# Substitutions in a minibinder against a PTS IIB component

The target was the IIB component of a mannose/fructose/sorbose family PTS system from Bacillota.

Target sequence: MPNILLTRIDNRLVHGQVGVTWTKTLGANLIVVADDTAAEDRIQQSLMSVTAKSSGVGIRFFSIEKTAAIIGNAAPEQKIFIVCRTPKDVCRLVEAGVDLKEVNVGNMHFSEGKRALTKKVYVDDEDMDDLKYLVSKGINVYAQDVPGDPKSAIE

Starting binder sequence: SMTREDIIQLIRRKARRFVAENSEGMSPEQAEEEFEELFREVTEIIQGAVDRGEDDRNKRFQGDQ

Co-folded model of the target and the binder:
Amino acid sequence: MPNILLTRIDNRLVHGQVGVTWTKTLGANLIVVADDTAAEDRIQQSLMSVTAKSSGVGIRFFSIEKTAAIIGNAAPEQKIFIVCRTPKDVCRLVEAGVDLKEVNVGNMHFSEGKRALTKKVYVDDEDMDDLKYLVSKGINVYAQDVPGDPKSAIE
Amino acid sequence: SMTREDIIQLIRRKARRFVAENSEGMSPEQAEEEFEELFREVTEIIQGAVDRGEDDRNKRFQGDQ
Repeated sequence: MPNILLTRIDNRLVHGQVGVTWTKTLGANLIVVADDTAAEDRIQQSLMSVTAKSSGVGIRFFSIEKTAAIIGNAAPEQKIFIVCRTPKDVCRLVEAGVDLKEVNVGNMHFSEGKRALTKKVYVDDEDMDDLKYLVSKGINVYAQDVPGDPKSAIE
Repeated sequence: SMTREDIIQLIRRKARRFVAENSEGMSPEQAEEEFEELFREVTEIIQGAVDRGEDDRNKRFQGDQ
């Protein structure tokens, strides 16, 4: 079983001090960015890699399909922090057989047709259906921007 | 196909957006310094990879072989 410490949903994937703070709090030594677009975008990969360099941990970029295919091959000492862009992508990991226990909804941007779930999380009905699907699979799902914030459970 | 100039301009636009999305708490001067550093470093990484013809280095986890 791979050692997956947390899976976070963040529309910006890995960014600034938020990525560093989560990585340090979790005690992760590997960030896996599971995102179909980032997996093919070397510039975005390089931007995130340079940003993650200050945290001192490894970072890898895979499509959702590739993440599901290879995550079981992780070495036992790898303490993995998964970052996905959307709730749908996390559902795709679960449907592909990745065993997730805890999902953090960190940041989901406002756009037309979305409503605030928290200060940092905007959702439409599809987003909520995806989050509720994860809850129905027995996964602990909660909104929390930074580790010091209160958790808001998704039910 | 993209020219080298097109690639550099794309890196610039993406680095600008990246810094803008991550500049909370920065002065405009700090944000500009961050952008310039990221742009320089990412350009070196991308140009080096293009010059060497490197494949996707993310195909495997450590210990996979």

All structures and effects on binding were computational predictions, and none was confirmed by experiment.

## Trial 1: F18L and D56Y

Introducing F18L and D56Y into the starting design decreased predicted affinity. Phe18, in binder helix 1, had rested against target Leu47, Met48 and Thr51, whereas loop residue Asp56 had only grazed target Arg42. The variant could not be placed reliably. A smaller leucine may have covered the hydrophobic patch less fully, although the two effects were not separated.

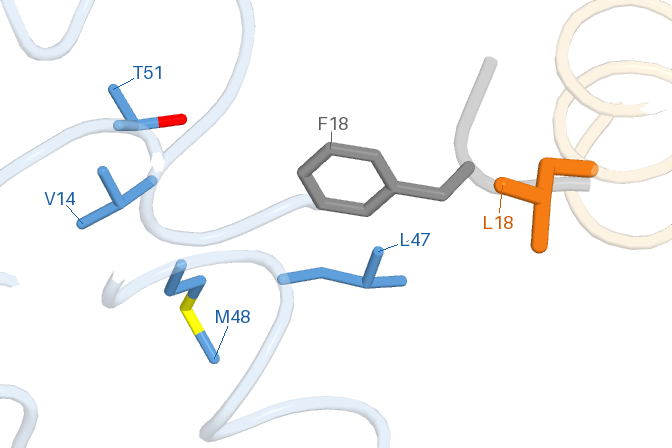
F18L beside target Val14, Leu47, Met48 and Thr51, with the old side chain gray, the new one orange and target residues blue. Throughout, dashed lines are the polar contacts of just the one model drawn; some don't hold up in repeat predictions, and the text doesn't count them.

## Trial 2: V42N and I46E

The helix 2 substitutions V42N and I46E together lowered predicted affinity. Binder Val42 had contacted target Ser46 and Leu47, and binder Ile46 had lain against target Arg42 and Ile43. No dependable complex emerged. Burying polar groups here probably cost more than any attraction between the glutamate and target Arg42 could repay.

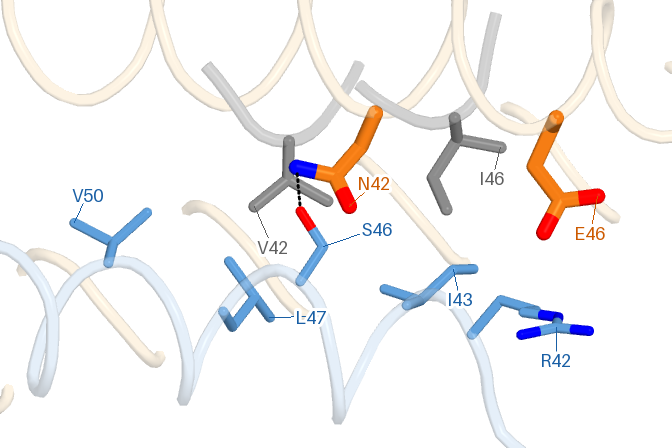
V42N and I46E with target Arg42, Ile43, Ser46, Leu47 and Val50.

## Trial 3: F18I and N58I

Predicted affinity fell with F18I and N58I. The pair removed the binder's aromatic ring from target Leu47, Met48 and Thr51, along with a loop asparagine that had hydrogen-bonded to target Gln45 and touched target Phe61. The new contacts were uncertain. Isoleucine offers neither a flat ring nor a polar side chain, so either loss could have mattered.

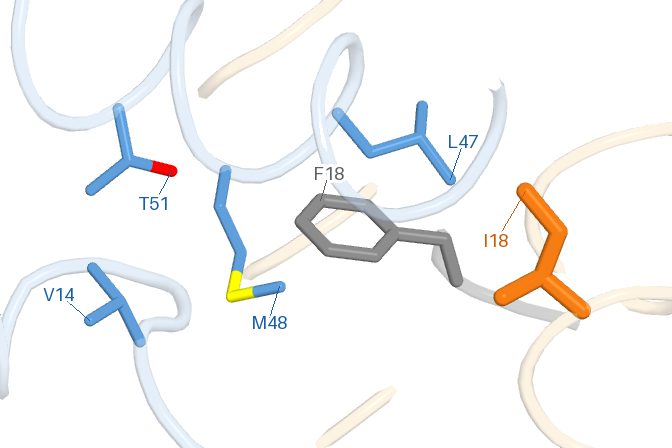
F18I with target Val14, Leu47, Met48 and Thr51.

## Trial 4: I45H

On its own, I45H decreased predicted affinity. Ile45, in binder helix 2, had made only glancing contact with target Ser46 and Val50, and the histidine variant had no reliable placement. Such light contacts did not readily explain the result, though a polar ring might have disturbed the binder's neighboring hydrophobic side chains.

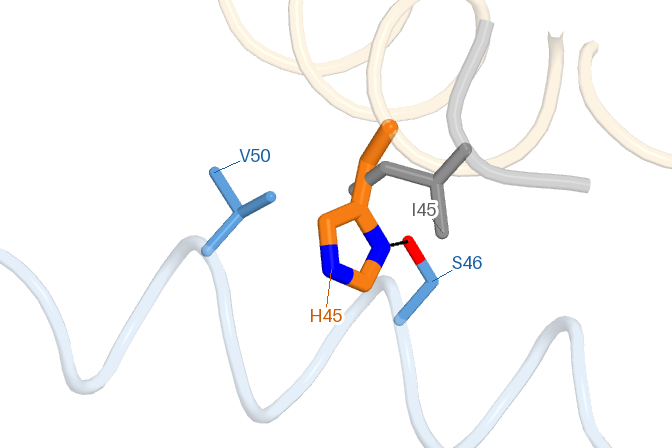
I45H with target Ser46 and Val50.

## Trial 5: I11M

The helix 1 substitution I11M reduced predicted affinity. Binder Ile11 had sat against target Ile43, and the methionine's position was unresolved. Because methionine is also hydrophobic but longer and more flexible, the result suggested that a compact, branched shape mattered at this site.

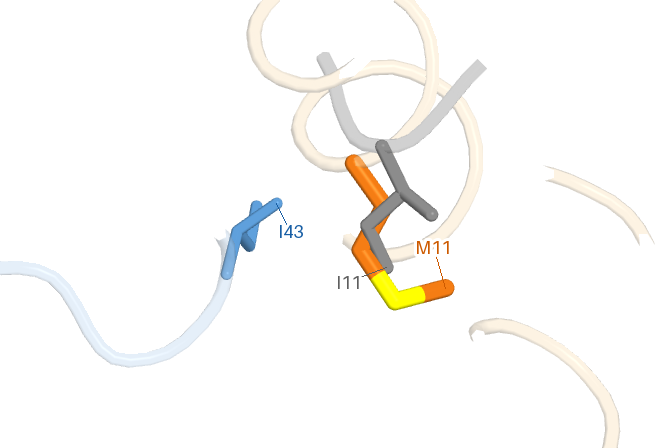
I11M with target Ile43.

## Trial 6: R60D

Predicted affinity increased with R60D, in the binder's C-terminal loop. Arg60 had brushed target Phe62, and Asp60 lightly touched both Phe62 and Ile70. Elsewhere, hydrogen bonds were lost between the binder's Asp55 backbone and target Arg42, and between binder Asn58 and target Gln45. These contacts did not account for the gain, which may have reflected altered loop charge or conformation. The variant became the current lead.

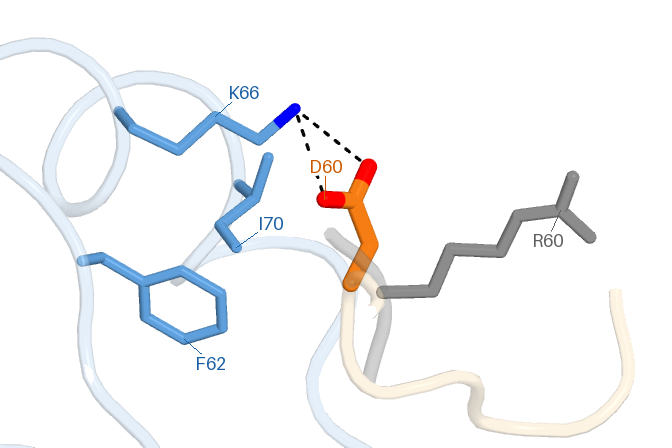
R60D with target Phe62, Lys66 and Ile70.

## Trial 7: D64L

Adding D64L to the current lead left predicted affinity essentially unchanged. Asp64, near the binder's C-terminus, had lacked a consistent partner, while Leu64 lay against target Ile70 and Asn73. The added contact may have been too modest to offset the cost of ordering a flexible tail. The current lead was retained.

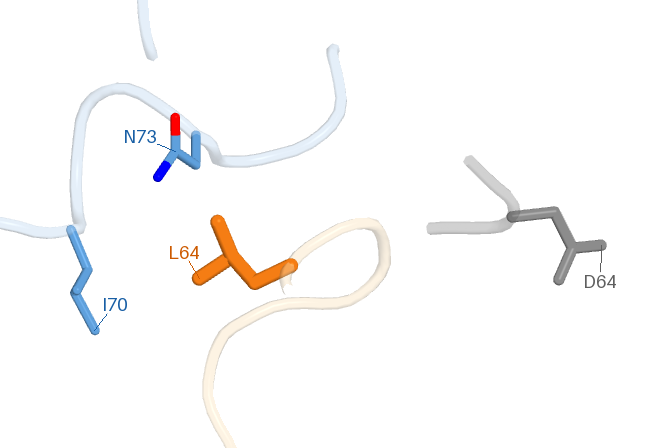
D64L with target Ile70 and Asn73, the old binder superimposed on the new pose.

## Trial 8: I46V and K59L

Combining I46V with K59L decreased predicted affinity. Binder Ile46 had met target Arg42 and Ile43, whereas loop residue Lys59 had only skimmed target Arg60 and Phe62. The variant's binding arrangement was uncertain. Valine, one carbon smaller, may have loosened the fit of helix 2, but an effect of losing the lysine could not be excluded.

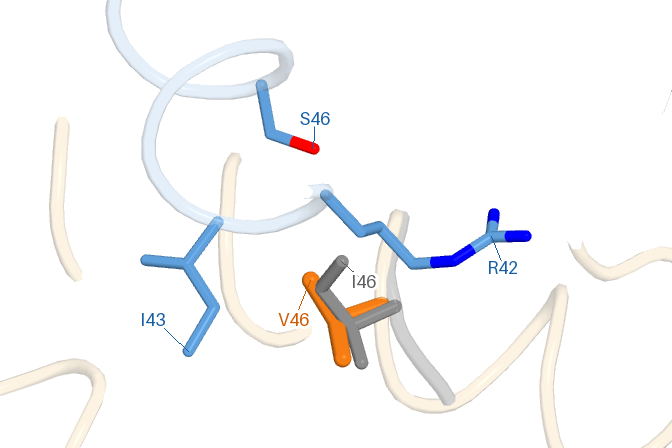
I46V with target Arg42, Ile43 and Ser46.

## Trial 9: K14I

A large decrease in predicted affinity followed K14I. In binder helix 1, Lys14 had formed a salt bridge with target Asp41 while lying against target Ile43. Lysine suits such a pair because it carries a positive charge at the end of a hydrocarbon chain. The variant could not be positioned with confidence, but the missing charge was a likely cause.

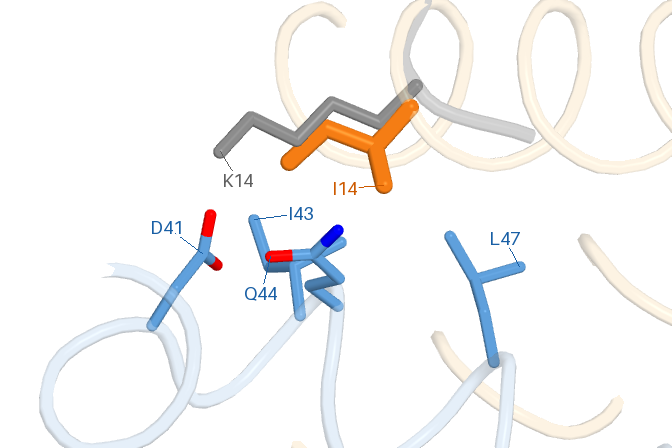
K14I with target Asp41, Ile43, Gln44 and Leu47, the variant superimposed on the earlier design's pose.

## Trial 10: I46W

With I46W, predicted affinity dropped sharply. Binder Ile46 had fitted against target Arg42 and Ile43, and no trustworthy arrangement was found for tryptophan. Its bulky indole probably crowded this site. Together with the paired trials containing valine and glutamate, this was consistent with a preference for a medium-sized aliphatic side chain.

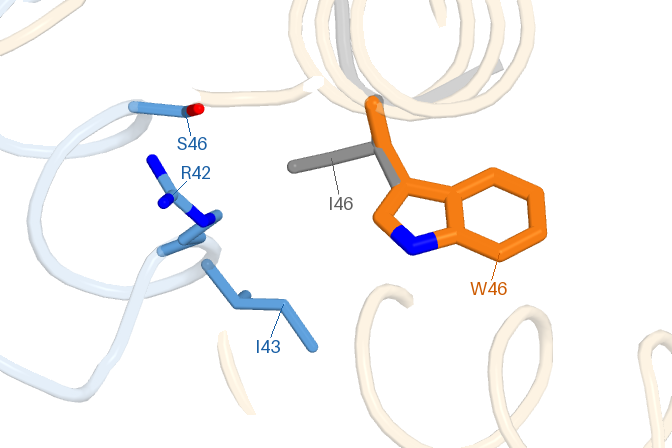
I46W with target Arg42, Ile43 and Ser46.

## Trial 11: E41N

The helix 2 substitution E41N lowered predicted affinity. In the current lead, Glu41 had contacted target Val50 and formed a salt bridge with target Lys53. The new contacts could not be assigned, but asparagine is shorter, uncharged and less favorable in helices, so it plausibly weakened both interactions.

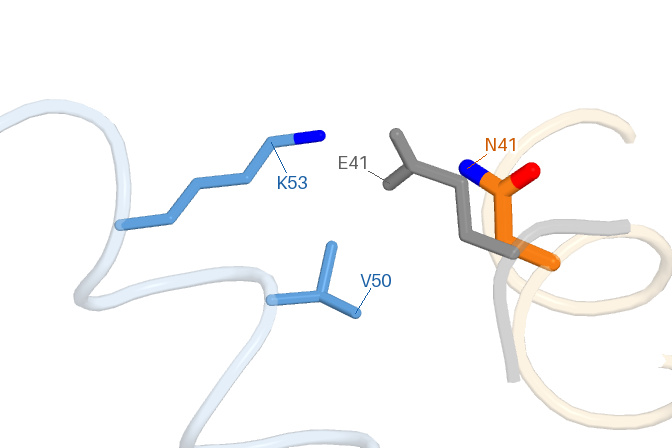
E41N with target Val50 and Lys53.

## Trial 12: I7L and D64L

Together, I7L and D64L increased predicted affinity. Neither original binder residue had held a persistent target contact. Leu7, in helix 1, now grazed target Ile43, and Leu64 settled against the hydrophobic target residues Ile70, Ile71 and Ala74. Since D64L alone had been neutral in the same background, Leu7 appeared to contribute, either directly or in concert with Leu64. Both substitutions joined R60D in the current lead.

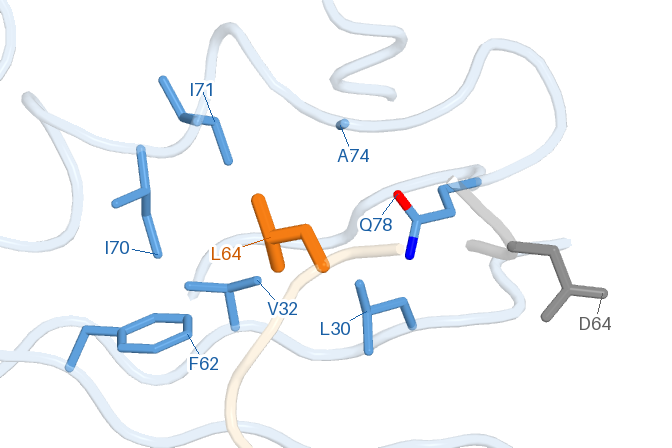
D64L with target residues including Ile70, Ile71 and Ala74, the old binder superimposed on the new pose.

## Trial 13: F18Y and E21R

Predicted affinity decreased when helix 1 carried F18Y and E21R. Binder Tyr18 kept contact with target Leu47 and Thr51 and hydrogen-bonded to Thr51 and the Val14 backbone, but no longer lay against Met48. Binder Arg21 preserved its backbone hydrogen bond to target Arg12 but lost the packing that glutamate had provided. A salt bridge between binder Asp55 and target Arg42 also disappeared. Burial of the hydroxyl or repulsion between the arginines may have outweighed the added hydrogen bonds.

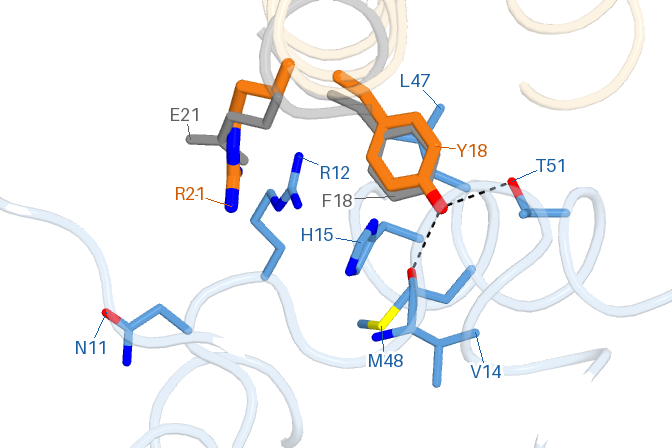
F18Y and E21R with target residues including Arg12, Val14, Leu47, Met48 and Thr51.

## Trial 14: D55P and G63I

The loop substitutions D55P and G63I made no appreciable difference to predicted affinity. Binder Pro55 gave up the aspartate's salt bridge with target Arg42. Binder Ile63, replacing an unengaged glycine, contacted target Phe62 and made a backbone hydrogen bond to target Gln78. The loss and gains may have cancelled, or each may have mattered little. Neither substitution was kept.

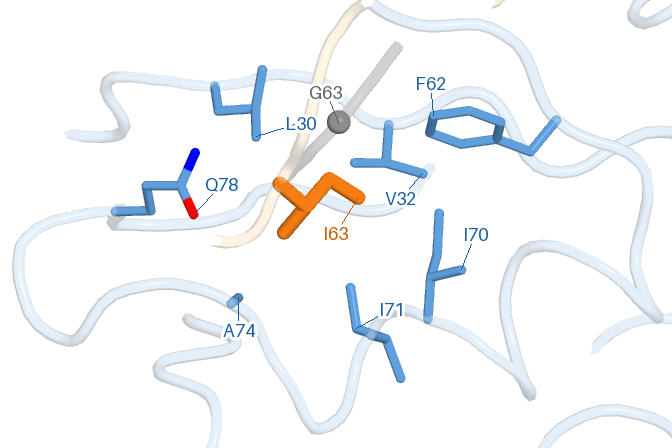
G63I with target residues including Phe62 and Gln78, the old binder superimposed on the new pose.

## Trial 15: Q62E

Predicted affinity stayed about level after Q62E. Neither glutamine nor glutamate at this binder loop position engaged the target consistently, so the added charge presumably remained in solvent. The current lead kept Gln62.

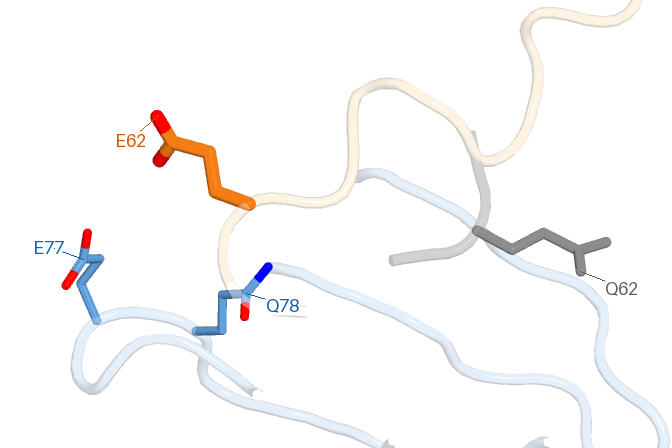
Q62E with target Glu77 and Gln78, the old binder superimposed on the new pose.

## Trial 16: I11R

The substitution I11R greatly decreased predicted affinity. Binder Ile11 had made hydrophobic contact with target Ile43, and the arginine variant yielded no well-defined complex. Like methionine, arginine is long and flexible, and it also carries a charge that was probably costly to bury against this nonpolar residue.

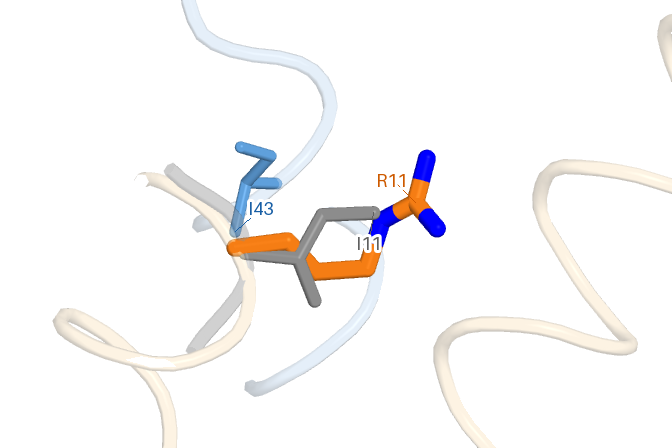
I11R with target Ile43.

## Trial 17: E24M and V50N

Pairing E24M with V50N reduced predicted affinity. Glu24, in the loop between the binder's helices, had formed a salt bridge with target Lys120, whereas Met24 found no stable partner. In helix 2, Asn50 gained a hydrogen bond to target Arg42 where valine had made no lasting contact. The lost charge pair may have outweighed that bond, although neither substitution was tested alone.

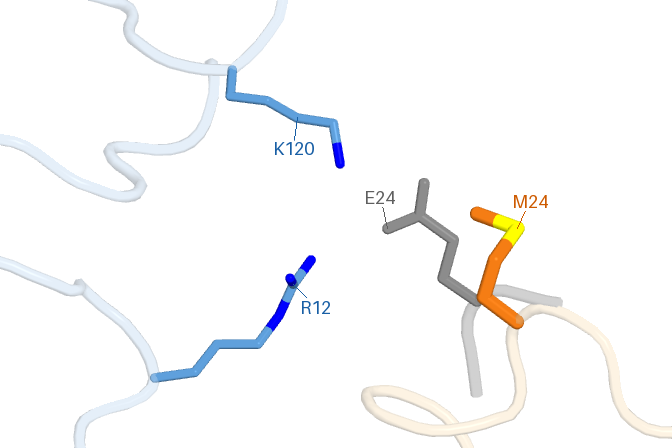
E24M with target Arg12 and Lys120.

## Trial 18: E24P and L64G

Predicted affinity fell steeply with E24P and L64G. The binder lost both the carboxylate that had paired with target Lys120 and the leucine that had covered target Ile70, Ile71 and Ala74. Its placement became unreliable. Proline restricts a backbone and glycine loosens it, so altered loop shapes may have compounded these losses, and the share due to each substitution remained unknown.

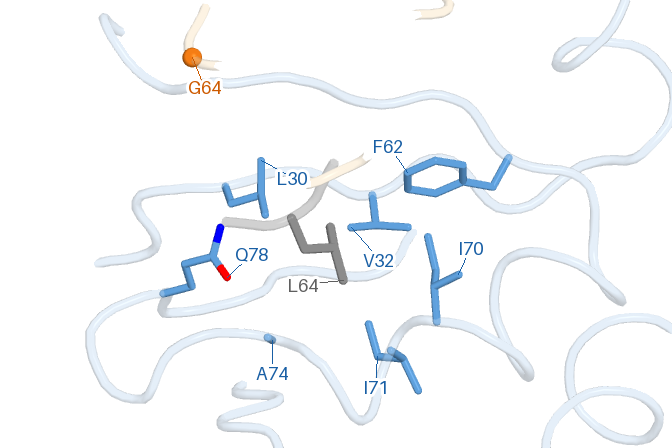
L64G with target residues including Ile70, Ile71 and Ala74, the variant superimposed on the earlier design's pose.

## Trial 19: D55L

A large increase in predicted affinity followed D55L. Binder Asp55 had formed a salt bridge with target Arg42, and Leu55 instead lay against that residue, whose side chain offers nonpolar surface as well as charge. The binder also shifted: its Phe61 gained contact with target Ile43 and its Leu64 with target Asp41, while its Ile46 lost contact with target Ile43. The gain may therefore have come from the wider rearrangement as much as from the leucine's own contact. The substitution was retained.

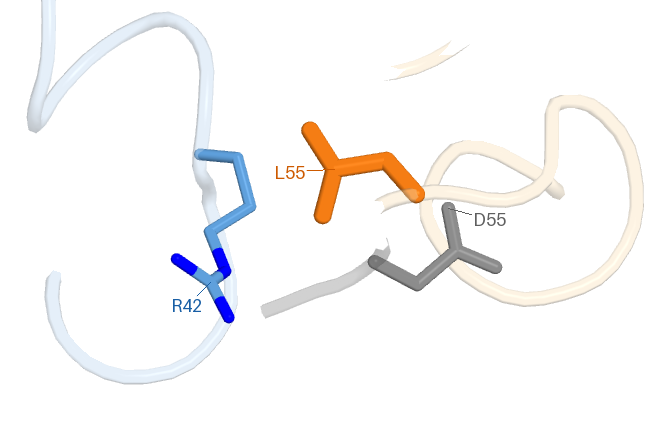
D55L with target Arg42.

## The design carrying I7L, D55L, R60D and D64L

The trial 19 variant was the best overall, with far higher predicted affinity than the starting design and a confidently modelled interface.

Final binder sequence: SMTREDLIQLIRRKARRFVAENSEGMSPEQAEEEFEELFREVTEIIQGAVDRGELDRNKDFQGLQ

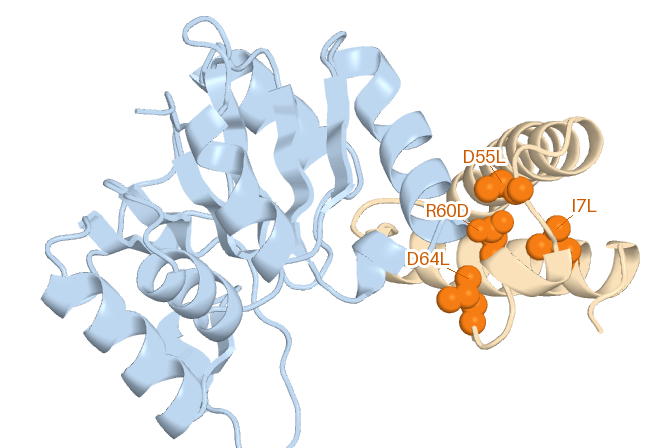
The whole final complex, with the target pale blue, the binder pale orange and the side chains changed by I7L, D55L, R60D and D64L as orange spheres.

The predictions favored a largely hydrophobic binder face along the target helix containing Ile43 and Leu47. From binder helix 1, Leu10, Ile11 and Lys14 gathered around target Ile43, and Phe18 covered target Leu47, Met48 and Thr51. From helix 2, Leu38 met target Val50, Val42 met target Ser46 and Leu47, and Ile46 met target Arg42. In the binder's C-terminal loop, leucine was preferred to aspartate at position 55, where it joined Phe61 against target Arg42.

Polar contacts bordered this face. Binder Lys14, Glu41 and Glu24 paired with target Asp41, Lys53 and Lys120, respectively, while binder Glu21 engaged target Arg12 and binder Asn22 hydrogen-bonded to target His15 and the Gly16 backbone. Single substitutions supported a long, positively charged side chain at position 14 and glutamate at 41, whereas support for Glu21 and Glu24 came only from paired changes.

The predictions disfavored long, flexible side chains at binder position 11, histidine at 45 and a bulky ring at 46, with isoleucine preferred at all three. Less directly, they argued against replacing Phe18 or making positions 42 and 46 polar. Overall, they favored closely fitted nonpolar side chains with the bordering charge pairs intact, and extra hydrogen bonds or tail contacts did not by themselves ensure higher predicted affinity.